Shaping an antibody interface on a small bacterial domain

The target is a gamma-butyrobetaine hydroxylase-like N-terminal domain-containing protein from Fibrobacterota, and the sequence used here may be just one domain of it. The site spans several strands and nearby loops, with a mix of charged and nonpolar side chains.

Target sequence: MLQPKKFFRTPDGKLGVEWNDGTRGACSIRDLRCACPCALCVDEHTGVKTLDDSTVSNDIKLVKVQSVGRYAATLSFSDGHSSGIYPYDKLKDLTDLG

The binder is an antibody Fv, made of heavy and light variable domains.

Starting design: VH: QVQLQESGPGLVKPSETLSLTCTVSGFSVSSNELHWVRQAPGKGLEWLGVIFQSGFPVYNTPFTSRLTISVDTSKNQFSLKLSSVTAADTAVYYCARDEDTPIAHWGQGTLVTVSS VL: EIVLTQSPDFQSVTPKEKVTITCRASQDVEEDLHWYQQKPDQSPKLLIKHVSTLESGIPSRFSGSGSGTDFTLTINSLEAEDAATYYCQQNNFDAATFGQGTKLEIK

Predicted complex (target, then binder):
């Protein structure tokens, strides 16, 4: 079962994740925020993204990472948005691109 | 040249609200993460909170119910309000700017004494 | 909350000696550990950022090392002007926190 061993900040300011299989990945904070899966950011009926990426600052910061159960984490951002629950398979996909 | 300057009353009565303003120059409050830090006489540095460029504040846990940090973009200022003060809130208060995540630029500090 | 614990709280030191100050974090802060110097009646001054990177204008006798939870500030060949209080500080995703401080006095 895929699980993070730790979350860290990379030297260039990304969210880094070390996974229990020994691999590491990273994702920019803006890309994480723009990929928020919550109902304010994605229509839960159609799956269509409703968040306008142009409203997300290039200087957005990650304030907090918090486990939710065994399969996901909540990410809290410096714009006050904290409603997204990111399944670890989604985080893996996002951080593999970085 | 980057400068930060604290201002406000040096004496505040117990149970009242401590109110300070930081006036900045050489940068915009809307383009920076801005901090308040305090230091009780003879004690260490205590981080109070930050306000992000978005205007969203994050406070140190013990202060979440009493502390407000806000920005006035038109005056290039940011401020601190700490409600229900006691003698334990007597301290030098610093405003500061972080630069790529360490706090690097500090005001000169202002002493606020909480006394009857 | 991440707690930073410095050691020692106080040290009386002789000029020209090597001085070592430690900072232990309650959890892994990676390389988001910084060191500040504060002289009496002055604002804190950033010495070292990201564990080991000297801030511009800081003398080379200052150095930093460590990783994860255990960090060290070293002053090689102490000078009288180094009498001050030293703080470590972290900001790895949580609210920033400072160590309790280490005061150095010259004998």
């Amino acid at each position: 079962m895929l699980q993070p061993k730790k979350f860290f900040r990379t030297p260039d300011g990304k969210l880094g994740v070390e996974w229990n299989d020994g691999t590491r990945g990273a994702c920019s904070i803006r890309d994480l925020r723009c990929a928020c899966p919550c109902a304010l950011c994605v229509d839960e009926h159609t799956g269509v993204k409703t968040l306008d990426d142009s409203t997300v600052s290039n200087d957005i910061k990650l304030v907090k990472v918090q486990s939710v159960g065994r399969y996901a984490a909540t990410l809290s951002f410096s714009d006050g948005h904290s409603s997204g629950i990111y399944p670890y398979d989604k985080l893996k996909d996002l951080t593999d691109l970085g | 040249q980057v400068q930060l300057q604290e201002s406000g009353p040096g004496l505040v009565k117990p149970s009242e609200t401590l109110s300070l303003t930081c006036t900045v120059s050489g940068f915009s409050v809307s383009s920076n993460e801005l901090h308040w830090v305090r230091q009780a006489p003879g004690k260490g540095l205590e981080w109070l909170g930050v306000i992000f460029q978005s205007g969203f504040p994050v406070y140190n846990t013990p202060f979440t119910s009493r502390l407000t940090i806000s920005v006035d973009t038109s005056k290039n200022q940011f401020s601190l309000k700490l409600s229900s003060v006691t003698a334990a809130d007597t301290a030098v208060y610093y405003c500061a700017r972080d630069e790529d995540t360490p706090i690097a630029h500090w005001g000169q500090g202002t002493l606020v004494t909480v006394s009857s | 909350e991440i707690v930073l614990t410095q050691s020692p709280d106080f040290q009386s030191v002789t000029p020209k000696e090597k001085v070592t100050i430690t900072c232990r974090a309650s959890q892994d802060v990676e390389e988001d550990l910084h060191w500040y110097q504060q002289k009496p009646d002055q604002s804190p001054k950033l010495l070292i950022k990201h564990v080991s990177t000297l801030e511009s204008g800081i003398p080379s006798r200052f150095s930093g090392s460590g990783s994860g939870t255990d960090f060290t500030l070293t002053i090689n060949s102490l000078e009288a002007e180094d009498a001050a209080t030293y703080y470590c500080q972290q900001n790895n995703f949580d609210a920033a926190t400072f160590g309790q401080g280490t005061k150095l006095e010259i004998k």

Residues are numbered sequentially along each chain, not by an antibody scheme. Every structure and outcome here is predicted by a model, and none comes from a binding experiment. Each variant is built from, and compared with, the best design so far, called the working design.

The first variant pairs heavy F52E with heavy Q53N in CDR-H2. The starting design cannot be placed reliably on the target, so what the old residues touch is unknown. The variant is a poorer predicted binder and is dropped. Its placement is uncertain too, and neither replacement can be singled out as the cause.

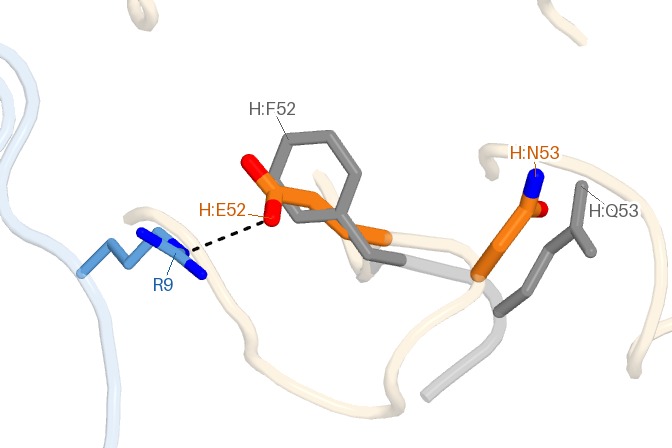
Heavy F52E and Q53N with target R9, showing old side chains in gray, new ones in orange and the target in blue. The close-ups each come from a single predicted structure, whose polar contacts are dashed; the text goes by what most predictions agree on, which may be fewer bonds.

Heavy S54G removes a small hydroxyl-bearing side chain from the same loop, again with no known partner. This is computed to be unfavorable, so serine stays. No dependable pose emerges to explain why, though glycine may loosen the loop.

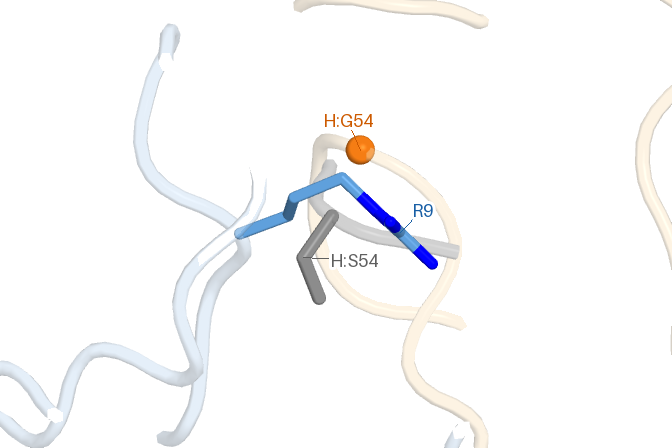
Heavy S54G, shown with target R9.

Light E30R reverses a charge in CDR-L1, where the glutamate's contacts are likewise unresolved. The result is a poorer predicted binder and is set aside. The pose remains unsettled, so a preference for negative charge is only a guess.

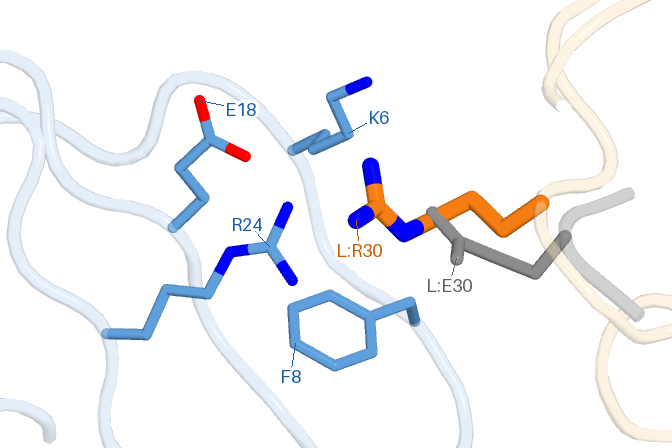
Light E30R with target K6, F8, E18 and R24.

Light E30L gives that same position a nonpolar side chain. This is also unfavorable in the prediction, and glutamate is retained. There are still no trustworthy contacts, but the two results together suggest that the acid is useful.

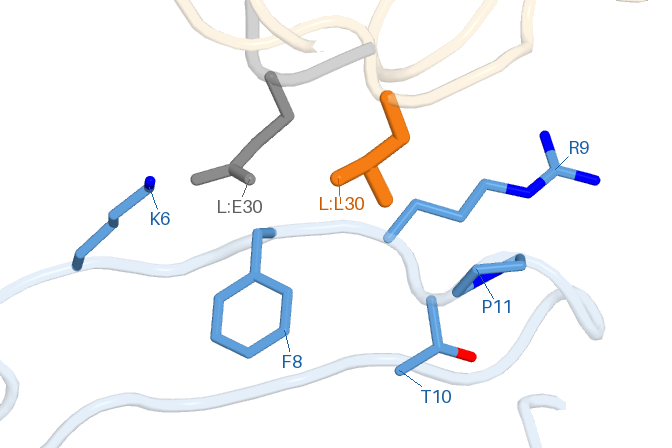
Light E30L with target K6, F8, R9, T10 and P11.

Light D94E lengthens a CDR-L3 aspartate, whose partners are unknown, by one methylene. The variant is a better predicted binder and becomes the working design. The Fv now has a credible pose, in which light E94 forms a salt bridge with target R9 and rests against target K61. Since the charge is unchanged, extra reach is the likely advantage.

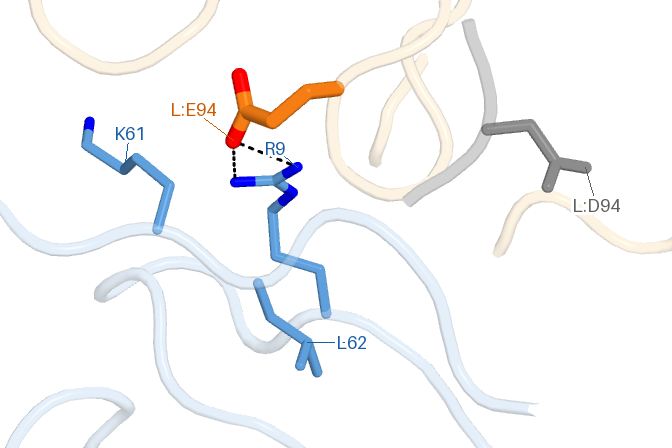
Light D94E with target R9, K61 and L62.

Heavy T101Y replaces a CDR-H3 threonine that lies against target R9. The modelled interface improves, and tyrosine is carried forward. It touches both R9 and K61 on the target, while light N91 gains a hydrogen bond to R9. The light E94 salt bridge and a light F93 backbone hydrogen bond to that arginine are lost. A broad ring probably covers these long basic side chains better than threonine can.

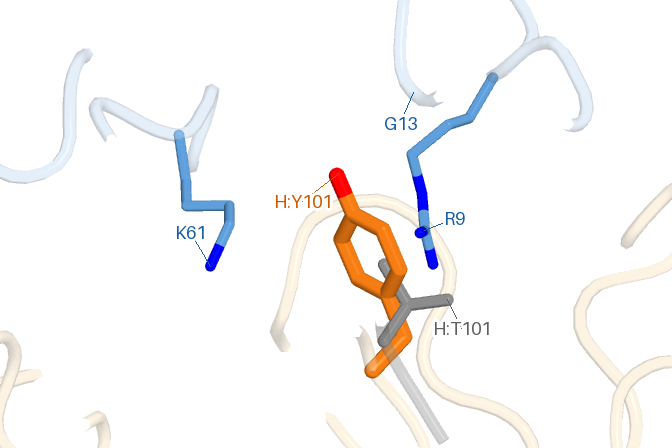
Heavy T101Y with target R9, G13 and K61.

Heavy F56K puts lysine in place of a CDR-H2 ring that sits against the target loop of S78, D79 and G80. This is a far poorer predicted binder, so phenylalanine remains. The complex no longer has a reliable arrangement, which suggests that a flexible, charged side chain cannot supply the packing this loop needs.

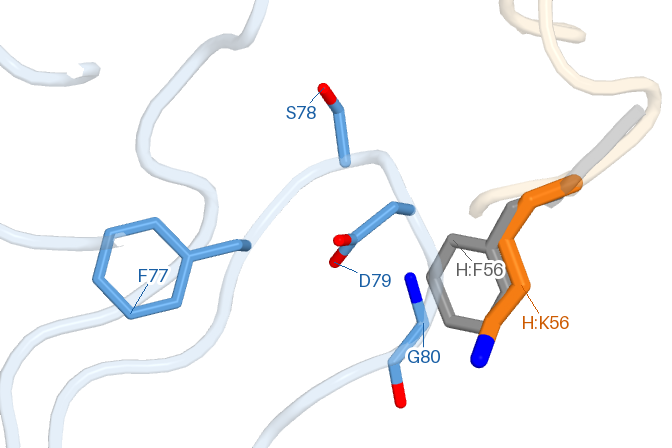
Heavy F56K with target F77, S78, D79 and G80.

Heavy Y101H and light E30A come together. The tyrosine contacts target R9 and K61, and the glutamate forms a salt bridge with target K6 while touching F8. The modelled interface deteriorates, and neither replacement is kept. Histidine touches and hydrogen-bonds to R9 but misses K61, and alanine only grazes R9. Light E31 picks up target P11, and light N91 loses its hydrogen bond to R9. The smaller ring, the missing acid or both could be responsible.

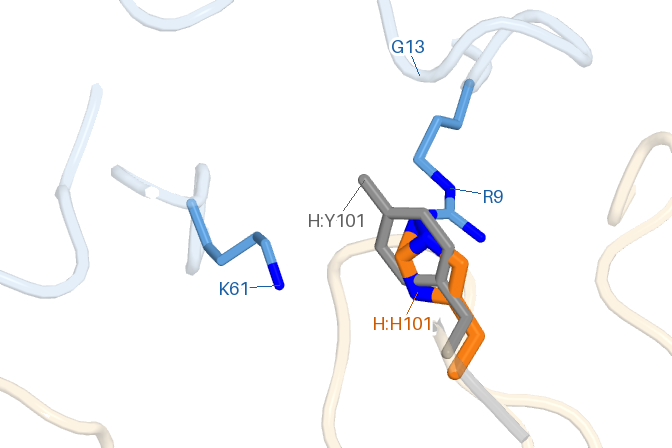
Heavy Y101H with target R9, G13 and K61.

Light N92D turns a CDR-L3 amide that just brushes target R9 into an acid. The replacement is computed to be favorable and joins the working design. The aspartate has no lasting target contact, but its neighbors shift around R9: light N91 trades a backbone hydrogen bond for packing, and the light F93 backbone bond and E94 salt bridge return. The benefit may be indirect, through loop shape or added negative charge near the arginine.

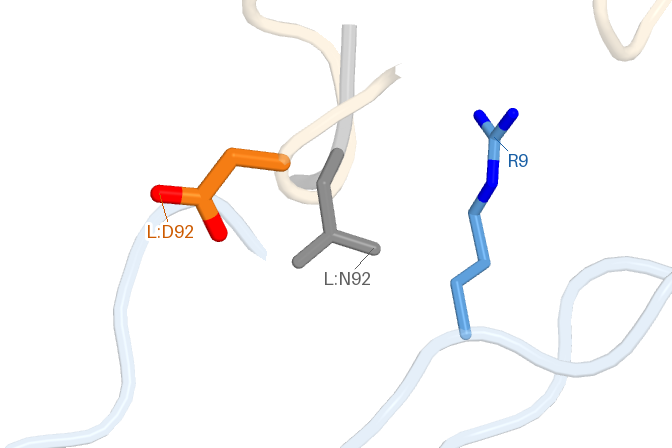
Light N92D, shown with target R9.

Heavy P102L alters a CDR-H3 proline that makes no consistent contact with the target. A better predicted binder results, and leucine is adopted. It has no steady partner either, and target R9 loses the light N91 packing, F93 backbone bond and E94 salt bridge. The contacts do not explain the gain, though removing proline's backbone constraint might help the loop.

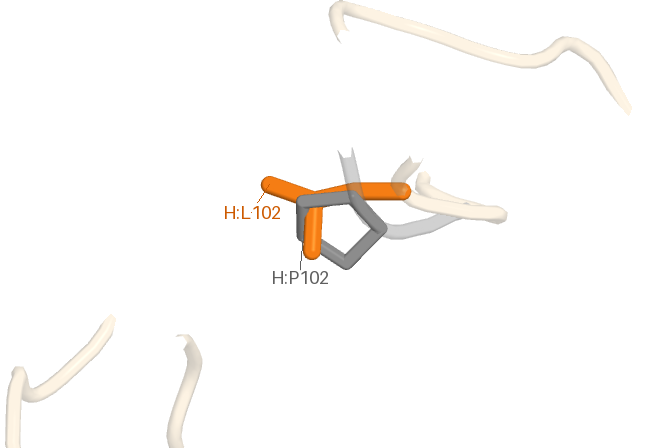
Heavy P102L, with no target residue near enough to draw.

Heavy D98E in CDR-H3 is combined with light H50V in CDR-L2. The aspartate has no stable target contact, and the histidine only skims target P11. The modelled interface improves, so both go forward. Valine now nestles against P11, while the glutamate just reaches target K61. Heavy Q53 gains a hydrogen bond to target D59, and heavy Y101 exchanges its packing against target R9 for a backbone hydrogen bond, also bonding to the backbone of target D12. Heavy E33 stops packing against K61, and light D32 loses a salt bridge to R9. Valine plausibly suits proline's nonpolar ring, but the credit cannot be divided between the replacements.

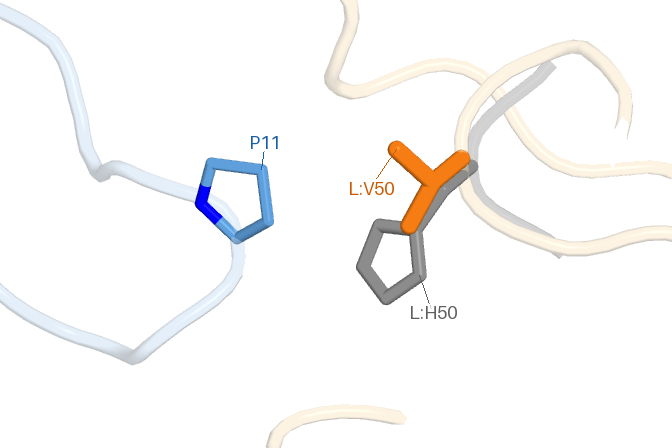
Light H50V, shown with target P11.

Light F93K replaces a CDR-L3 ring that lies among target F7, F8, R9, L15, L62, V63 and V65, and whose backbone hydrogen bond to R9 is present again. It is computed to be strongly unfavorable and is discarded. The Fv can no longer be positioned with confidence, probably because a charge is costly in such nonpolar surroundings.

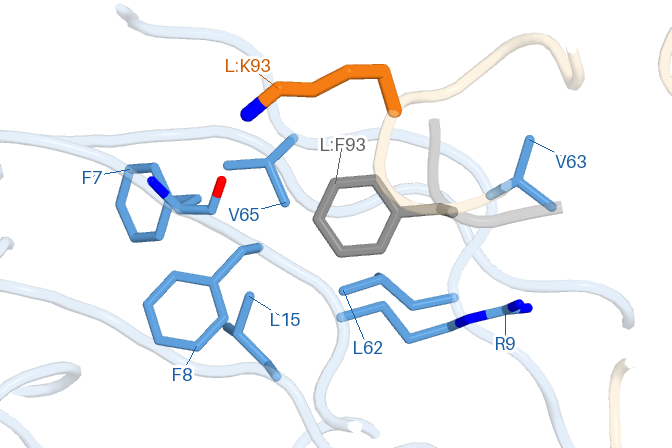
Light F93K with target F7, F8, R9, L15, L62, V63 and V65.

Light F93L puts a smaller nonpolar side chain into that same cluster. This variant is a poorer predicted binder, and phenylalanine keeps its place. Leucine still meets target F7, F8 and R9, but loses L15, L62, V63, V65 and the backbone bond. Taken with the lysine result, this implies that the position needs size as well as hydrophobicity.

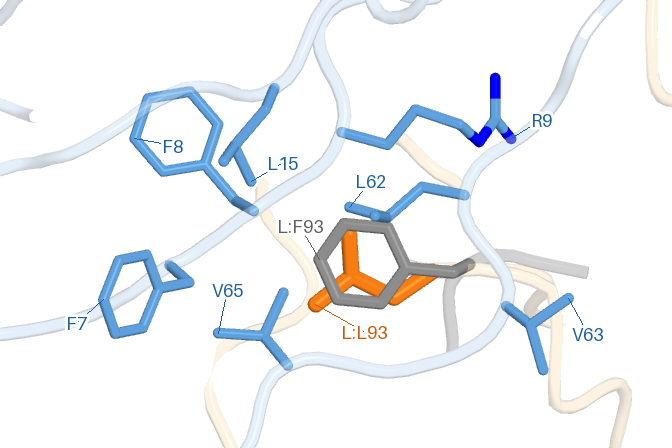
Light F93L with target F7, F8, R9, L15, L62, V63 and V65.

Heavy Y101T is paired with light D32E in CDR-L1. The tyrosine hydrogen-bonds with target R9 and D12 and lies against D12, G13 and K61, while the aspartate hardly meets R9. The modelled interface deteriorates, leaving the working design unchanged. Threonine touches only R9, the new glutamate packs and forms a salt bridge with that arginine, and heavy Q53 loses its bond to target D59. Given the earlier comparison of threonine and tyrosine alone, losing the ring is a likely cause, although the effect of D32E is not isolated.

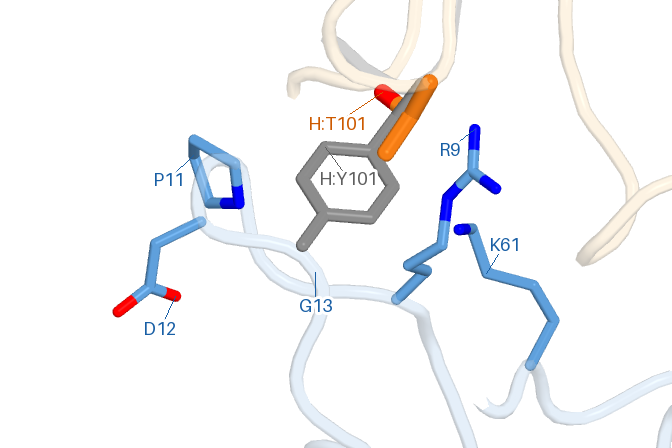
Heavy Y101T with target R9, P11, D12, G13 and K61.

Light E94N shortens and neutralizes the glutamate, which currently pairs with target R9 and touches K61. The replacement is computed to be unfavorable and is not kept. Asparagine instead hydrogen-bonds to the backbone of target L62, and light D32 takes up a salt bridge with R9. The heavy Q53 bond to target D59 and the light F93 contact with target V63 disappear. With both aspartate and asparagine trailing glutamate, a long acid seems the best fit of the three.

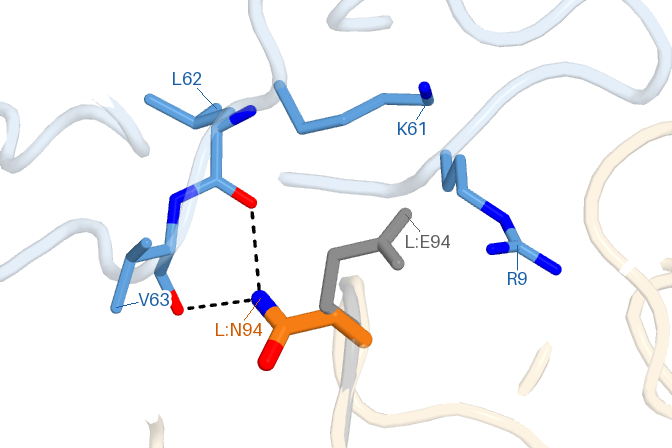
Light E94N with target R9, K61, L62 and V63.

Heavy F56L exchanges the ring now resting on target S78 and G80 for a branched aliphatic side chain. Predicted binding is about the same, and the working design keeps phenylalanine. Leucine preserves those contacts, while heavy E33 gains packing against target K61 and light F93 loses target V63. Set beside the lysine variant, this suggests that nonpolar bulk matters here more than aromaticity.

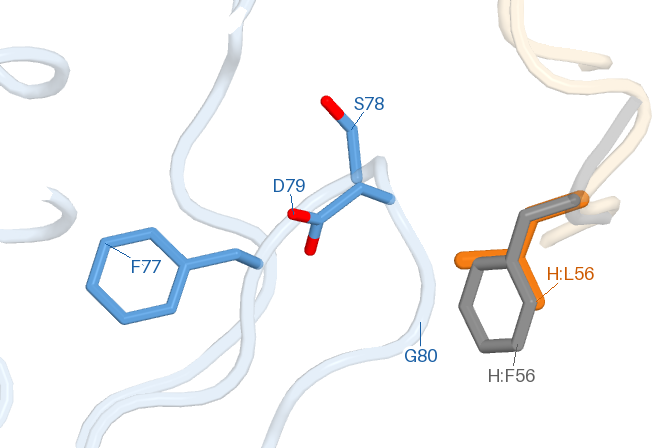
Heavy F56L with target F77, S78, D79 and G80.

Heavy F52L makes the same exchange at a CDR-H2 ring that spans target K61, V63 and S78. The modelled interface deteriorates sharply, and the variant is dropped. Leucine reaches only K61. Heavy E33 goes from a salt bridge with K61 to simple packing, heavy Y101 shifts its packing from K61 to target R9, and heavy Q53 loses its bond to target D59. Heavy F56 picks up V63, apparently without making up the loss. The ring at heavy 52 may both fill space and hold its neighbors in position.

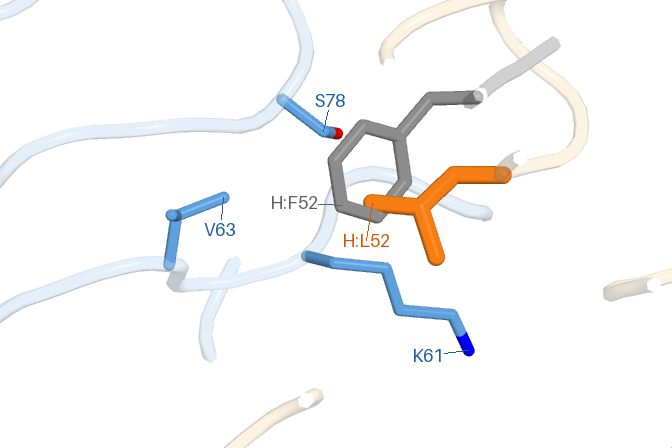
Heavy F52L with target K61, V63 and S78.

The best design overall carries heavy D98E, T101Y and P102L with light H50V, N92D and D94E. It is a far better predicted binder than the start, and its interface is modelled with confidence.

Final design: VH: QVQLQESGPGLVKPSETLSLTCTVSGFSVSSNELHWVRQAPGKGLEWLGVIFQSGFPVYNTPFTSRLTISVDTSKNQFSLKLSSVTAADTAVYYCAREEDYLIAHWGQGTLVTVSS VL: EIVLTQSPDFQSVTPKEKVTITCRASQDVEEDLHWYQQKPDQSPKLLIKVVSTLESGIPSRFSGSGSGTDFTLTINSLEAEDAATYYCQQNDFEAATFGQGTKLEIK

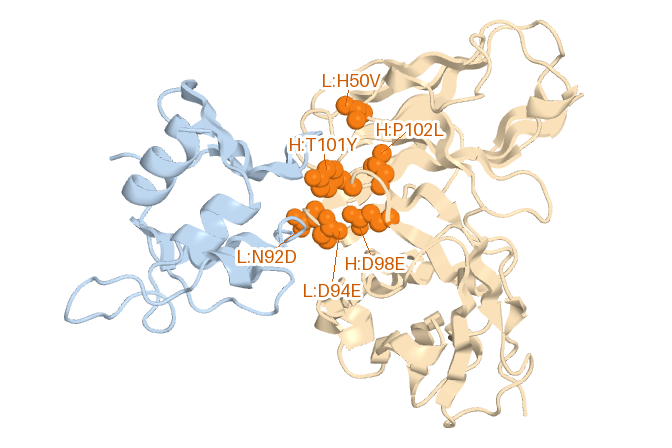
The whole final complex, with the target in pale blue, the binder in pale orange and side chains that differ from the start as orange spheres.

Against this target, the predictions favor three aromatic anchors: phenylalanine at light 93 for the nonpolar cluster around target F7, L15 and V65, phenylalanine at heavy 52 across target K61, V63 and S78, and tyrosine at heavy 101 beside target R9, D12 and K61. Heavy 56 appears to need nonpolar bulk, with leucine serving about as well as phenylalanine.

Around these anchors, the predictions favor acids facing the target's basic residues, especially glutamate at light 94 for R9 and at light 30 for K6 and R24, even though target E18 puts a like charge near the latter position. Aspartate at light 92 and leucine at heavy 102 seem to help indirectly, while valine at light 50 and glutamate at heavy 98 are supported only as a pair. The models argue against lysine at light 93 or heavy 56, against shrinking the anchor rings, and against giving up either glutamate at light 30 or 94.